# An antibody Fv against a DUF2551 domain-containing protein

The surface that this antibody Fv covers on its target, a DUF2551 domain-containing protein, centres on a short polar loop between two helices. Charged side chains flank the loop, and a further helix contributes to a patch of aromatic and aliphatic groups nearby.

Target sequence: MGSIRSKIKSRVEKFIEVDSTGYRRAILCIFIKVKKATIDELHEMLGKKYNVSRNTVASMVGYIHSKLGILRSHKESYKTPMVYTLREEYLDLLMKVVNTPPESSNDAIA

Starting Fv: VH: QVQLKESGPGLVAPSQSLSITCTVSGFSLTSHRFHWVRQPPGKGLEWLGIIRYRGSKGYDSALMSRLSISKDNSKSQVFLKMNSLQSTDTAMYYCASSHPTTGNQMEYWGQGTLVTVSA VL: DVLMTQTPLSLPVSLGDQASISCRSSQIVKDEFGVNLLEWYLQKPGQSPKLLIYKASDRASGVPDRFSGSGSGTDFTLKISGVEAEDLGVYYCFQVLGDQPTFGGGTQLEIK

The two are predicted to dock like this:
């Protein structure tokens, strides 16, 4: 029986593996760094490097939240924006998947 | 400087197998995705398949029963194998790679290697 | 499979003219996040293809400003303002949605 961590790891690996735009890895890197953010904050941070719309960022964060299961969401009140927070139990897993070269134990170019 | 160079057999008989090697310099295979593309003489480009940095693969659906893509990270080589060759497999074969941070775009291309399938 | 139809098949122009090449897909080529996964490549005579445009409108590194891409969904256009002799070749659109990326048939840009 596969653990829940193992299933989440597989989902994150697949999410990055098929990244056609580079946006998927970049959003995950931001969450590793800042731990929590609103959609507007993520859009601003991504906008420093990418030409990406706010709607695309919102859609991707929604996907990461609902399909990968590595974020939780919270509002202080109905007047404040939703804050998405990286679930701390998956930080180490996410760091490993995002920063680790795939399929290599000795993968240095000679 | 990033370079990709294809090396293939040149002339191959029908029904035999094709093996082409793409030799890569200037970056690690584990940080990039690699595509194979072919072009029959006088015709357009045809995408054949991809190997991603984690080793997952995708193939053109019409050719997938005859194609195999693999890589050797320690030798900086990507391989294309195609079985049951026909004359219609005569083409220029290219390897191409994406930049690690910009997605799957084929930003780097080899010069190509011509494979002729003839009796 | 997504069919990519390019028009025209051949485009004769004079140096300095504008050129416009159309690419139409049989399906919408936006991903689940609304990004148009459409690229343009140029293959000059005797050379390997080179990336010009990705995400429908983003120029690749080193590509001159006279190349511009536009469109969304199923209709895409590559425009070349002030065609130069070095622009001669065959232009291909390429969709990268899902597991079966496909090239268009090509448009040959010819200098009159």
């Amino acid at each position: 029986m596969g653990s829940i961590r193992s299933k989440i790891k597989s989902r994150v690996e697949k999410f990055i593996e098929v990244d056609s735009t580079g946006y998927r890895r970049a959003i995950l890197c931001i969450f590793i760094k800042v731990k929590k953010a609103t959609i507007d904050e993520l859009h601003e941070m991504l906008g420093k490097k990418y030409n990406v719309s706010r709607n695309t960022v919102a859609s991707m964060v929604g996907y990461i939240h609902s399909k990968l299961g590595i974020l939780r969401s919270h509002k202080e009140s109905y007047k404040t924006p939703m804050v998405y927070t990286l679930r701390e139990e998956y930080l180490d897993l996410l760091m490993k998947v995002v920063n680790t070269p795939p399929e290599s134990s000795n993968d240095a170019i000679a | 400087q990033v370079q990709l160079k294809e090396s293939g057999p040149g002339l191959v008989a029908p029904s035999q197998s094709l093996s082409i090697t793409c030799t890569v310099s200037g970056f690690s295979l584990t940080s990039h995705r690699f595509h194979w593309v072919r072009q029959p003489p006088g015709k357009g480009l045809e995408w054949l398949g991809i190997i991603r940095y984690r080793g997952s693969k995708g193939y053109d659906s019409a050719l997938m029963s005859r194609l195999s893509i693999s890589k050797d990270n320690s030798k900086s080589q990507v391989f294309l194998k195609m079985n049951s060759l026909q004359s219609t497999d005569t083409a220029m074969y290219y390897c191409a790679s994406s930049h690690p941070t910009t997605g799957n775009q084929m930003e780097y291309w080899g010069q190509g290697t011509l494979v002729t399938v003839s009796a | 499979d997504v069919l990519m139809t390019q028009t025209p098949l051949s485009l004769p122009v004079s140096l300095g003219d504008q050129a416009s090449i159309s690419c139409r897909s049989s399906q919408i080529v936006k991903d689940e996040f609304g990004v148009n996964l459409l690229e343009w490549y140029l293959q000059k005579p005797g050379q390997s293809p080179k990336l010009l445009i990705y995400k429908a409108s983003d120029r690749a590194s080193g590509v001159p400003d006279r190349f511009s891409g536009s469109g969304s969904g199923t209709d895409f256009t590559l425009k070349i303002s002030g065609v130069e002799a070095e622009d001669l070749g065959v232009y291909y659109c390429f969709q990268v949605l899902g597991d079966q990326p496909t090239f268009g048939g090509g448009t040959q840009l010819e200098i009159k």

Binder residues are marked HC (heavy chain) or LC (light chain), and unmarked residues belong to the target. Numbering is sequential along each chain and follows no antibody scheme. All structures and binding changes are computed predictions for each mutant, and none is measured.

In the starting design, the first running best, HC Arg52, HC Arg54 and HC Ser56 of CDR-H2 gather around target Glu17. CDR-H3 hydrogen-bonds to Ser20 and Tyr50. In CDR-L1, LC Glu32 pairs with Arg24, while LC Phe33 lies against Phe15, Ser59, Met60 and Tyr63.

## 1. HC Arg52

With lysine in place of HC Arg52, the predicted affinity of the binder for the target falls. The arginine rests against Glu17, whereas the mutant cannot be placed reliably on the target. Lysine keeps the positive charge, so arginine's reach or flat guanidinium group may be what matters. Arginine stays.

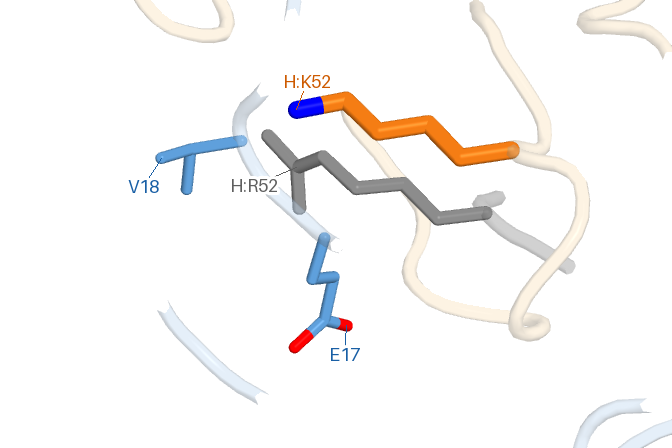
Lysine in place of HC Arg52 beside target Glu17 and Val18, with the old side chain gray, the new one orange and target residues blue. Only one of the repeated predictions is pictured each time, with dashes for its possible hydrogen bonds; the description keeps to bonds found in a majority of the models.

## 2. HC Arg33

Tyrosine in place of HC Arg33 leaves predicted affinity about level. This CDR-H1 arginine hydrogen-bonds to the backbone of Ile16, Glu17 and Asp19, while tyrosine only grazes the first two. Gains elsewhere, including a salt bridge from HC Arg52 to Glu17, may offset the loss. The running best is unchanged.

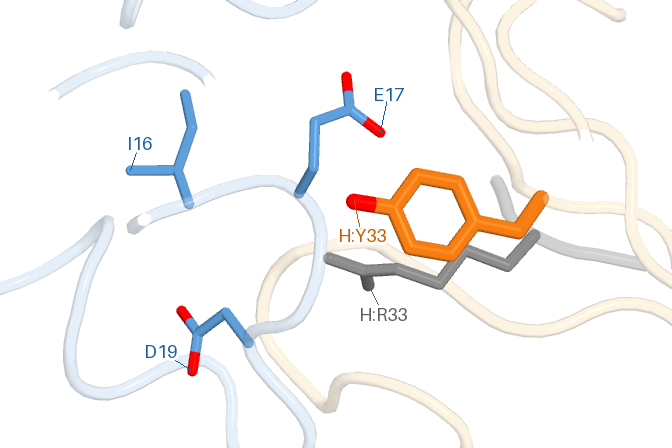
Tyrosine in place of HC Arg33, with target Ile16, Glu17 and Asp19.

## 3. HC Ser56

As a variant of the running best, the mutant with histidine in place of HC Ser56 is predicted to be a weaker binder. Serine sits against Glu17 and hydrogen-bonds to it through both backbone and hydroxyl. The mutant has no dependable binding geometry, perhaps because an imidazole ring is too bulky for so close an approach. Serine is retained.

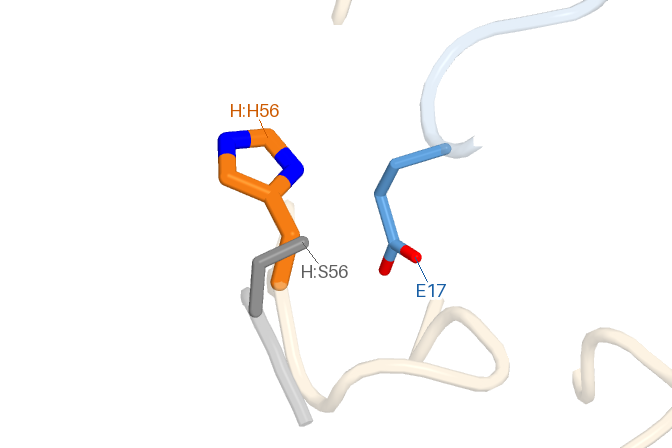
Histidine in place of HC Ser56, with target Glu17.

## 4. HC Asn104

With isoleucine in place of HC Asn104, predicted affinity rises. A backbone-to-backbone hydrogen bond between this CDR-H3 position and Ser20 gives way to a glancing contact, and the Fv shifts on the target. HC Arg52 now meets Val18 and the backbone of HC Gly55 bonds to Glu17, while HC Arg33 loses its bonds to Ile16 and Glu17. The isoleucine's own contacts do not explain the gain, which may come from the new seating. This mutant becomes the running best.

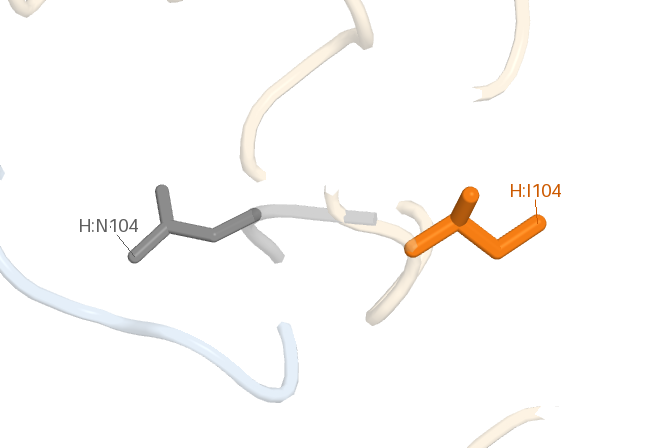
Isoleucine in place of HC Asn104, with the old binder laid onto the new pose and no target residue close enough to draw.

## 5. HC Ser56

Glutamate in place of HC Ser56 sends predicted affinity sharply down. Serine's hydrogen bonds to Glu17 persist in the running best, but no convincing complex emerges for the mutant. Repulsion between carboxylates plausibly adds to the size problem suggested by histidine. The edit is dropped.

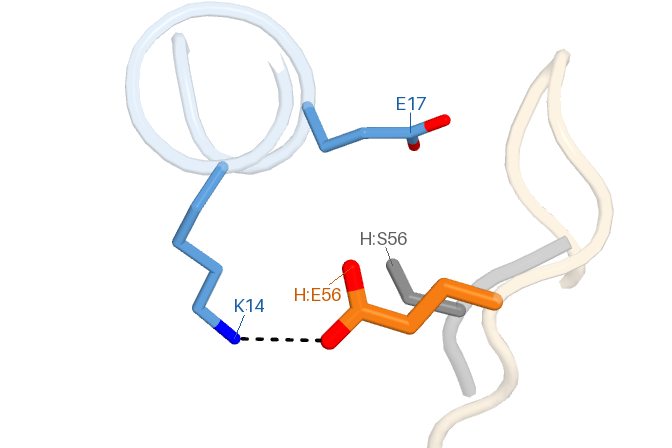
Glutamate in place of HC Ser56, with target Lys14 and Glu17.

## 6. HC Thr101

The mutant with glutamate in place of HC Thr101 is predicted to be a stronger binder than the running best. This CDR-H3 position keeps its backbone hydrogen bond to Tyr50 and adds a salt bridge to Lys49. The new ion pair appears to outweigh the hydrogen bonds lost from HC Tyr53 to Arg25 and from LC Lys55 to Tyr23. HC Glu101 is carried forward alongside HC Ile104.

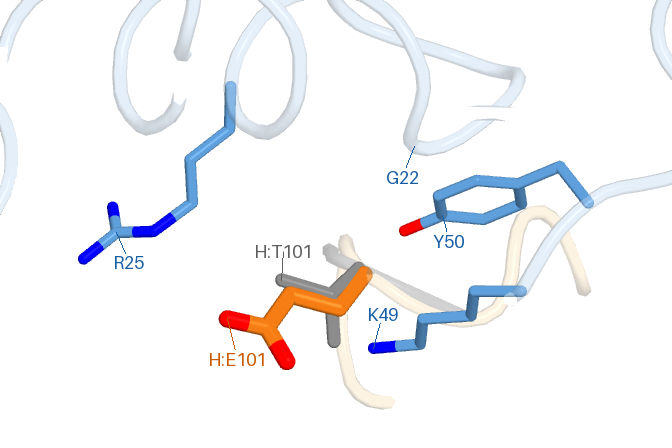
Glutamate in place of HC Thr101, with target Gly22, Arg25, Lys49 and Tyr50.

## 7. HC Thr30, HC Tyr53 and HC Thr102

With valine in place of HC Thr30, arginine in place of HC Tyr53 and isoleucine in place of HC Thr102, predicted affinity falls steeply. Beforehand, HC Thr30 only brushes Pro101 and Pro102, HC Thr102 skims Thr21, and HC Tyr53 lies against Glu17 and Pro102. The mutant's placement is uncertain. Replacing the tyrosine is the natural suspect because it has the firmest contacts, but the edits cannot be separated. None is kept.

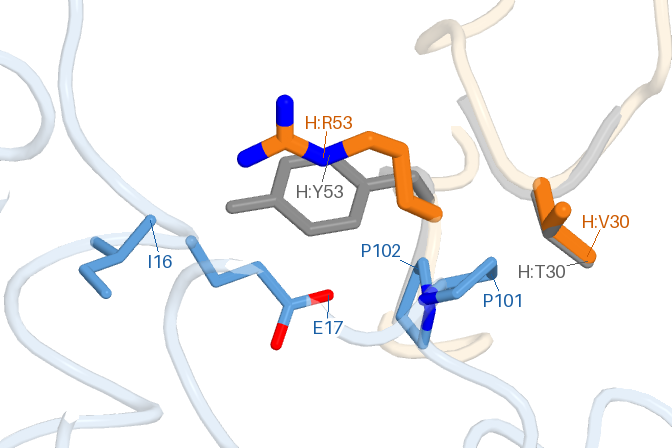
Arginine in place of HC Tyr53 and valine in place of HC Thr30, laid onto the earlier design's pose, with target Ile16, Glu17, Pro101 and Pro102.

## 8. HC Arg54

Serine in place of HC Arg54 brings a large drop in predicted affinity. The arginine forms a salt bridge with Glu13, lies along Glu13, Glu17 and Pro102, and bonds to Glu17 through its backbone. Serine offers neither the charge nor the length, which probably explains why the mutant finds no well-defined position. Arginine stays.

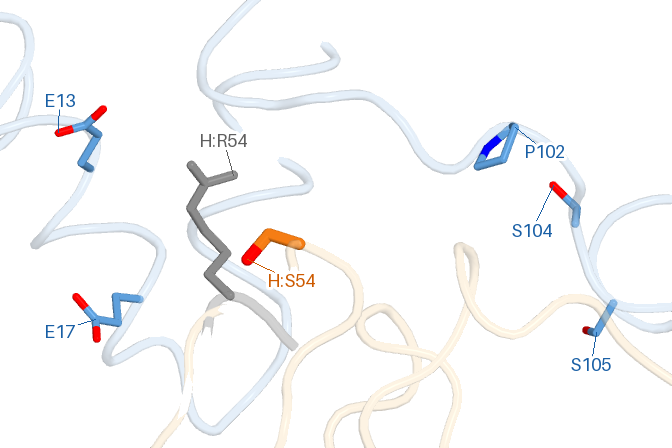
Serine in place of HC Arg54, with target Glu13, Glu17, Pro102, Ser104 and Ser105.

## 9. HC Tyr53

As a variant of the running best, the mutant with histidine in place of HC Tyr53 is predicted to be a far weaker binder. Tyrosine rests on Glu17 and Pro102, and no trustworthy arrangement is found with histidine. Proline often pairs well with an electron-rich aromatic face, so the smaller, more polar ring may be a poor substitute. Tyrosine is retained.

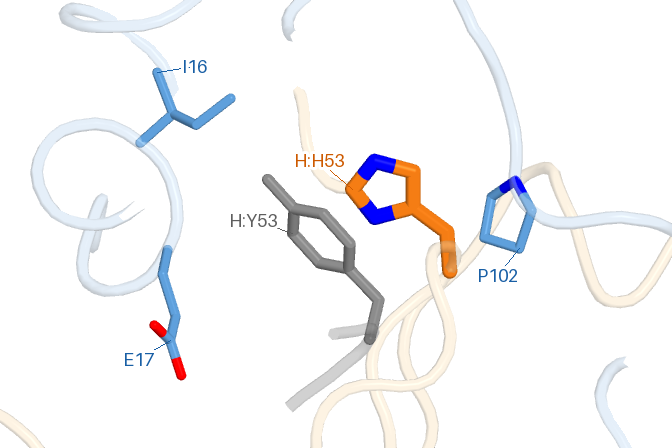
Histidine in place of HC Tyr53, with target Ile16, Glu17 and Pro102.

## 10. HC Gly103

With lysine in place of HC Gly103, modelled affinity falls greatly. The glycine passes lightly over Ser20, Thr21 and Gly22 of the central loop, while the mutant's contacts cannot be assigned with confidence. A long side chain may crowd that loop, or CDR-H3 may need glycine's backbone freedom. The edit is set aside.

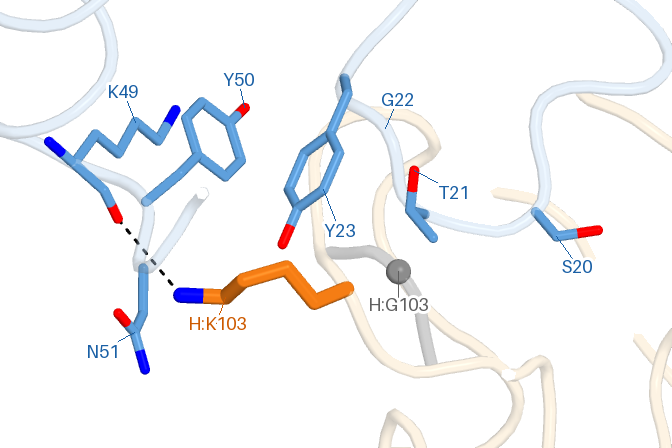
Lysine in place of HC Gly103, with target Ser20 to Tyr23 and Lys49 to Asn51.

## 11. HC Ser56

Tyrosine in place of HC Ser56 takes predicted affinity far down. Serine's hydrogen-bonded hold on Glu17 gives way to an ill-defined complex. Tyrosine also has a hydroxyl, but carries it much farther from the backbone. Taken with histidine and glutamate, it suggests that this site needs a small residue. Serine again stays.

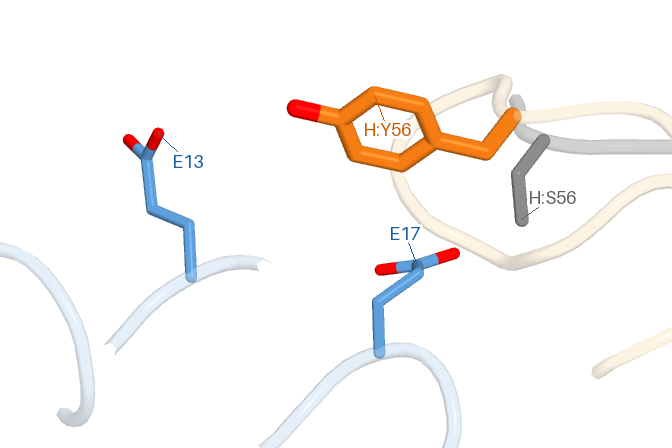
Tyrosine in place of HC Ser56, with target Glu13 and Glu17.

## 12. HC Arg33, HC Pro100 and LC Pro101

The mutant with tyrosine in place of HC Arg33, isoleucine in place of HC Pro100 and phenylalanine in place of LC Pro101 is predicted to be a stronger binder. HC Tyr33 preserves arginine's hydrogen bond to the Asp19 backbone. HC Ile100 leans on Arg25, where proline only skirted Asp19, Thr21 and Gly22. LC position 101, in CDR-L3, has no persistent target contact before or after.

Elsewhere, HC Thr30 settles against target Pro101, and HC Arg54 reaches Ile16 and the Val97 backbone, while CDR-H2 gives up some contacts with Glu17. The isoleucine's packing is a plausible contributor, but no single edit can be credited, and the tyrosine alone was neutral in an earlier background. All three enter the running best.

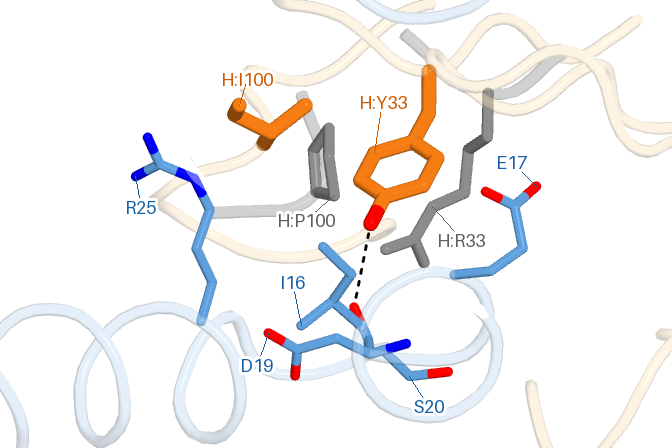
Tyrosine in place of HC Arg33 and isoleucine in place of HC Pro100, with target Ile16, Glu17, Asp19, Ser20 and Arg25.

## 13. LC Asp99

With serine in place of LC Asp99, predicted affinity stays about where it was. This CDR-L3 aspartate makes no lasting contact, and serine just reaches Val18. The backbone of LC Val96 gains a hydrogen bond to Ser20, while HC Lys57 loses a salt bridge to Asp107 and HC Ser56 sits less closely against Glu17. The changes seem to cancel, and aspartate is kept.

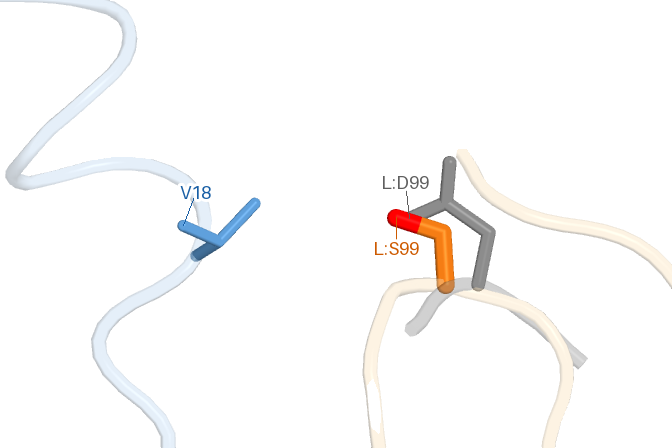
Serine in place of LC Asp99, with target Val18.

## 14. HC Ser56, HC Thr102 and HC Gly103

Asparagine in place of HC Ser56, arginine in place of HC Thr102 and leucine in place of HC Gly103 together move predicted affinity down. HC Asn56 still touches and hydrogen-bonds to Glu17, but lacks serine's backbone bond. HC Arg102, like threonine, only grazes the central loop, whereas HC Leu103 gains packing and a backbone-to-backbone bond with Thr21.

The Fv shifts, gaining light-chain hydrogen bonds to Asn51 and Ser20 but losing the packing of HC Thr30 on target Pro101, HC Ser70 on Asp107 and LC Lys55 on Thr21. New local contacts may thus come at the expense of the overall fit, though the responsible edit is unknown. None is carried forward.

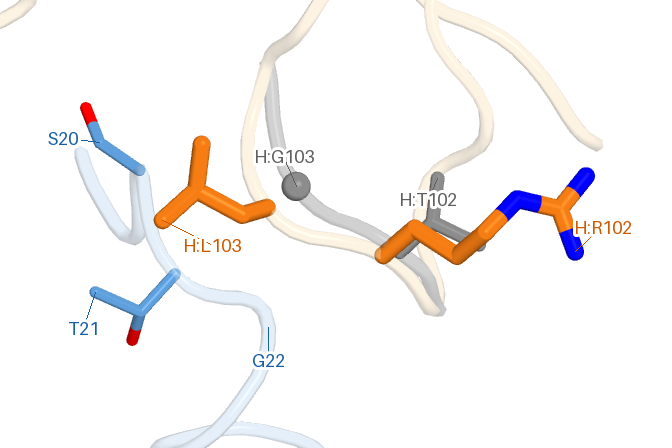
Leucine in place of HC Gly103 and arginine in place of HC Thr102, with target Ser20, Thr21 and Gly22.

## 15. HC Arg54, HC Glu101 and LC Phe33

As a variant of the running best, the mutant with alanine in place of HC Arg54, tryptophan in place of HC Glu101 and leucine in place of LC Phe33 is predicted to be a much weaker binder. Alanine forfeits salt bridges to Glu13 and Glu17. Tryptophan keeps the backbone bond to Tyr50 but trades salt bridges to Arg25 and Lys49 for packing against Arg25, Ala26, Cys29 and Ile109. Leucine still meets Arg24, Met60 and Tyr63, but loses Phe15, Ser59 and the backbone bond to Thr56.

The Fv moves, and the added nonpolar contact apparently cannot repay these losses. The result agrees with mutant 8 on the value of HC Arg54, though each edit's share is unresolved. The running best stands.

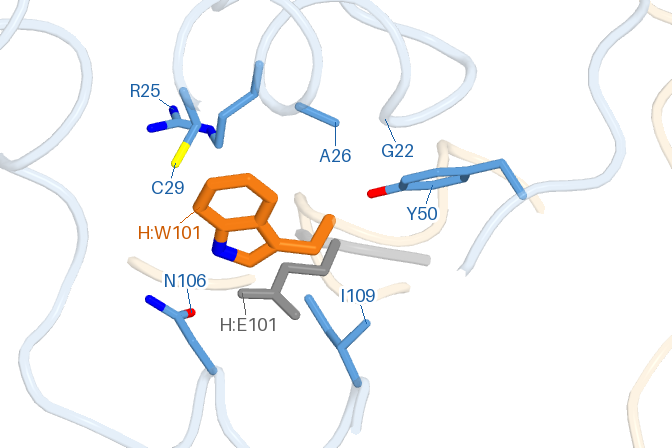
Tryptophan in place of HC Glu101, with target residues including Arg25, Ala26, Cys29, Tyr50 and Ile109.

## 16. HC Tyr33, HC Tyr53 and LC Lys55

With phenylalanine in place of HC Tyr33, lysine in place of HC Tyr53 and tyrosine in place of LC Lys55, predicted affinity falls sharply. In the running best, HC Tyr33 bonds to the Asp19 backbone, HC Tyr53 lightly meets Ile16 and Arg25, and LC Lys55 of CDR-L2 lies along Thr21 and Tyr23, hydrogen-bonding to the latter. The mutant yields no reliable complex. Lost hydrogen bonds or removal of the HC Tyr53 ring could each contribute, and the edits are discarded.

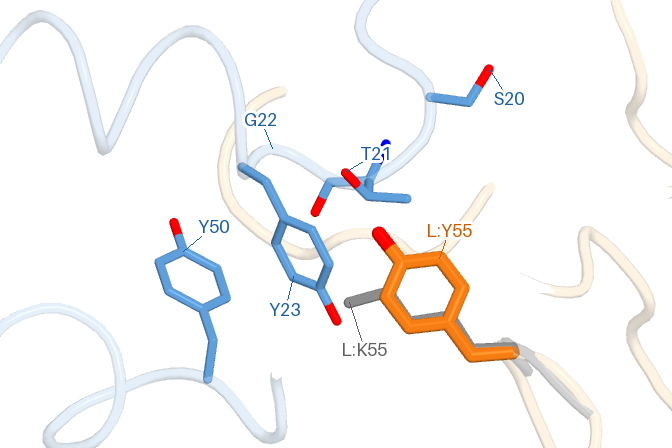
Tyrosine in place of LC Lys55, laid onto the earlier design's pose, with target Ser20 to Tyr23 and Tyr50.

## What the target wants from a binder

The overall best is mutant 12, which has a confidently modelled interface and is predicted to bind far more strongly than the starting Fv. It carries HC Tyr33, HC Ile100, HC Glu101, HC Ile104 and LC Phe101.

Final Fv: VH: QVQLKESGPGLVAPSQSLSITCTVSGFSLTSHYFHWVRQPPGKGLEWLGIIRYRGSKGYDSALMSRLSISKDNSKSQVFLKMNSLQSTDTAMYYCASSHIETGIQMEYWGQGTLVTVSA VL: DVLMTQTPLSLPVSLGDQASISCRSSQIVKDEFGVNLLEWYLQKPGQSPKLLIYKASDRASGVPDRFSGSGSGTDFTLKISGVEAEDLGVYYCFQVLGDQFTFGGGTQLEIK

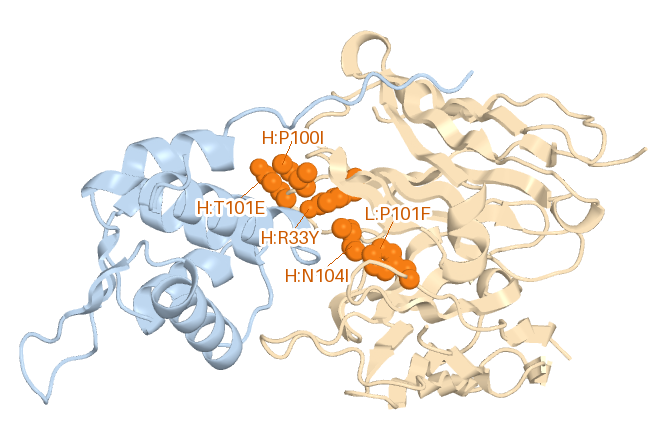
The whole final complex, with the target pale blue, the binder pale orange and side chains that differ from the start as orange spheres.

The predictions favor complementary charges on both sides of the central loop: a long cationic side chain at HC 54 for Glu13 and Glu17, and a carboxylate at HC 101 for Arg25 and Lys49. In CDR-H2 they also prefer arginine to lysine at HC 52, tyrosine at HC 53 and a small hydrogen-bonding serine at HC 56.

Over the loop itself, they favor glycine at HC 103 and isoleucine at HC 104, which in the final complex both rests on Ser20 and bonds to its backbone. HC Tyr33, HC Ile100 and LC Phe101 are supported as an improvement only in combination. On the light chain, LC Phe33 covers the patch around Phe15, Met60 and Tyr63, LC Glu32 pairs with Arg24 and LC Lys55 holds Tyr23, although none is tested alone.

The predictions argue against added bulk at HC 56 or HC 103, against shortening HC Arg54 or replacing HC Tyr53, and against combinations that give up the salt bridges for more nonpolar contact.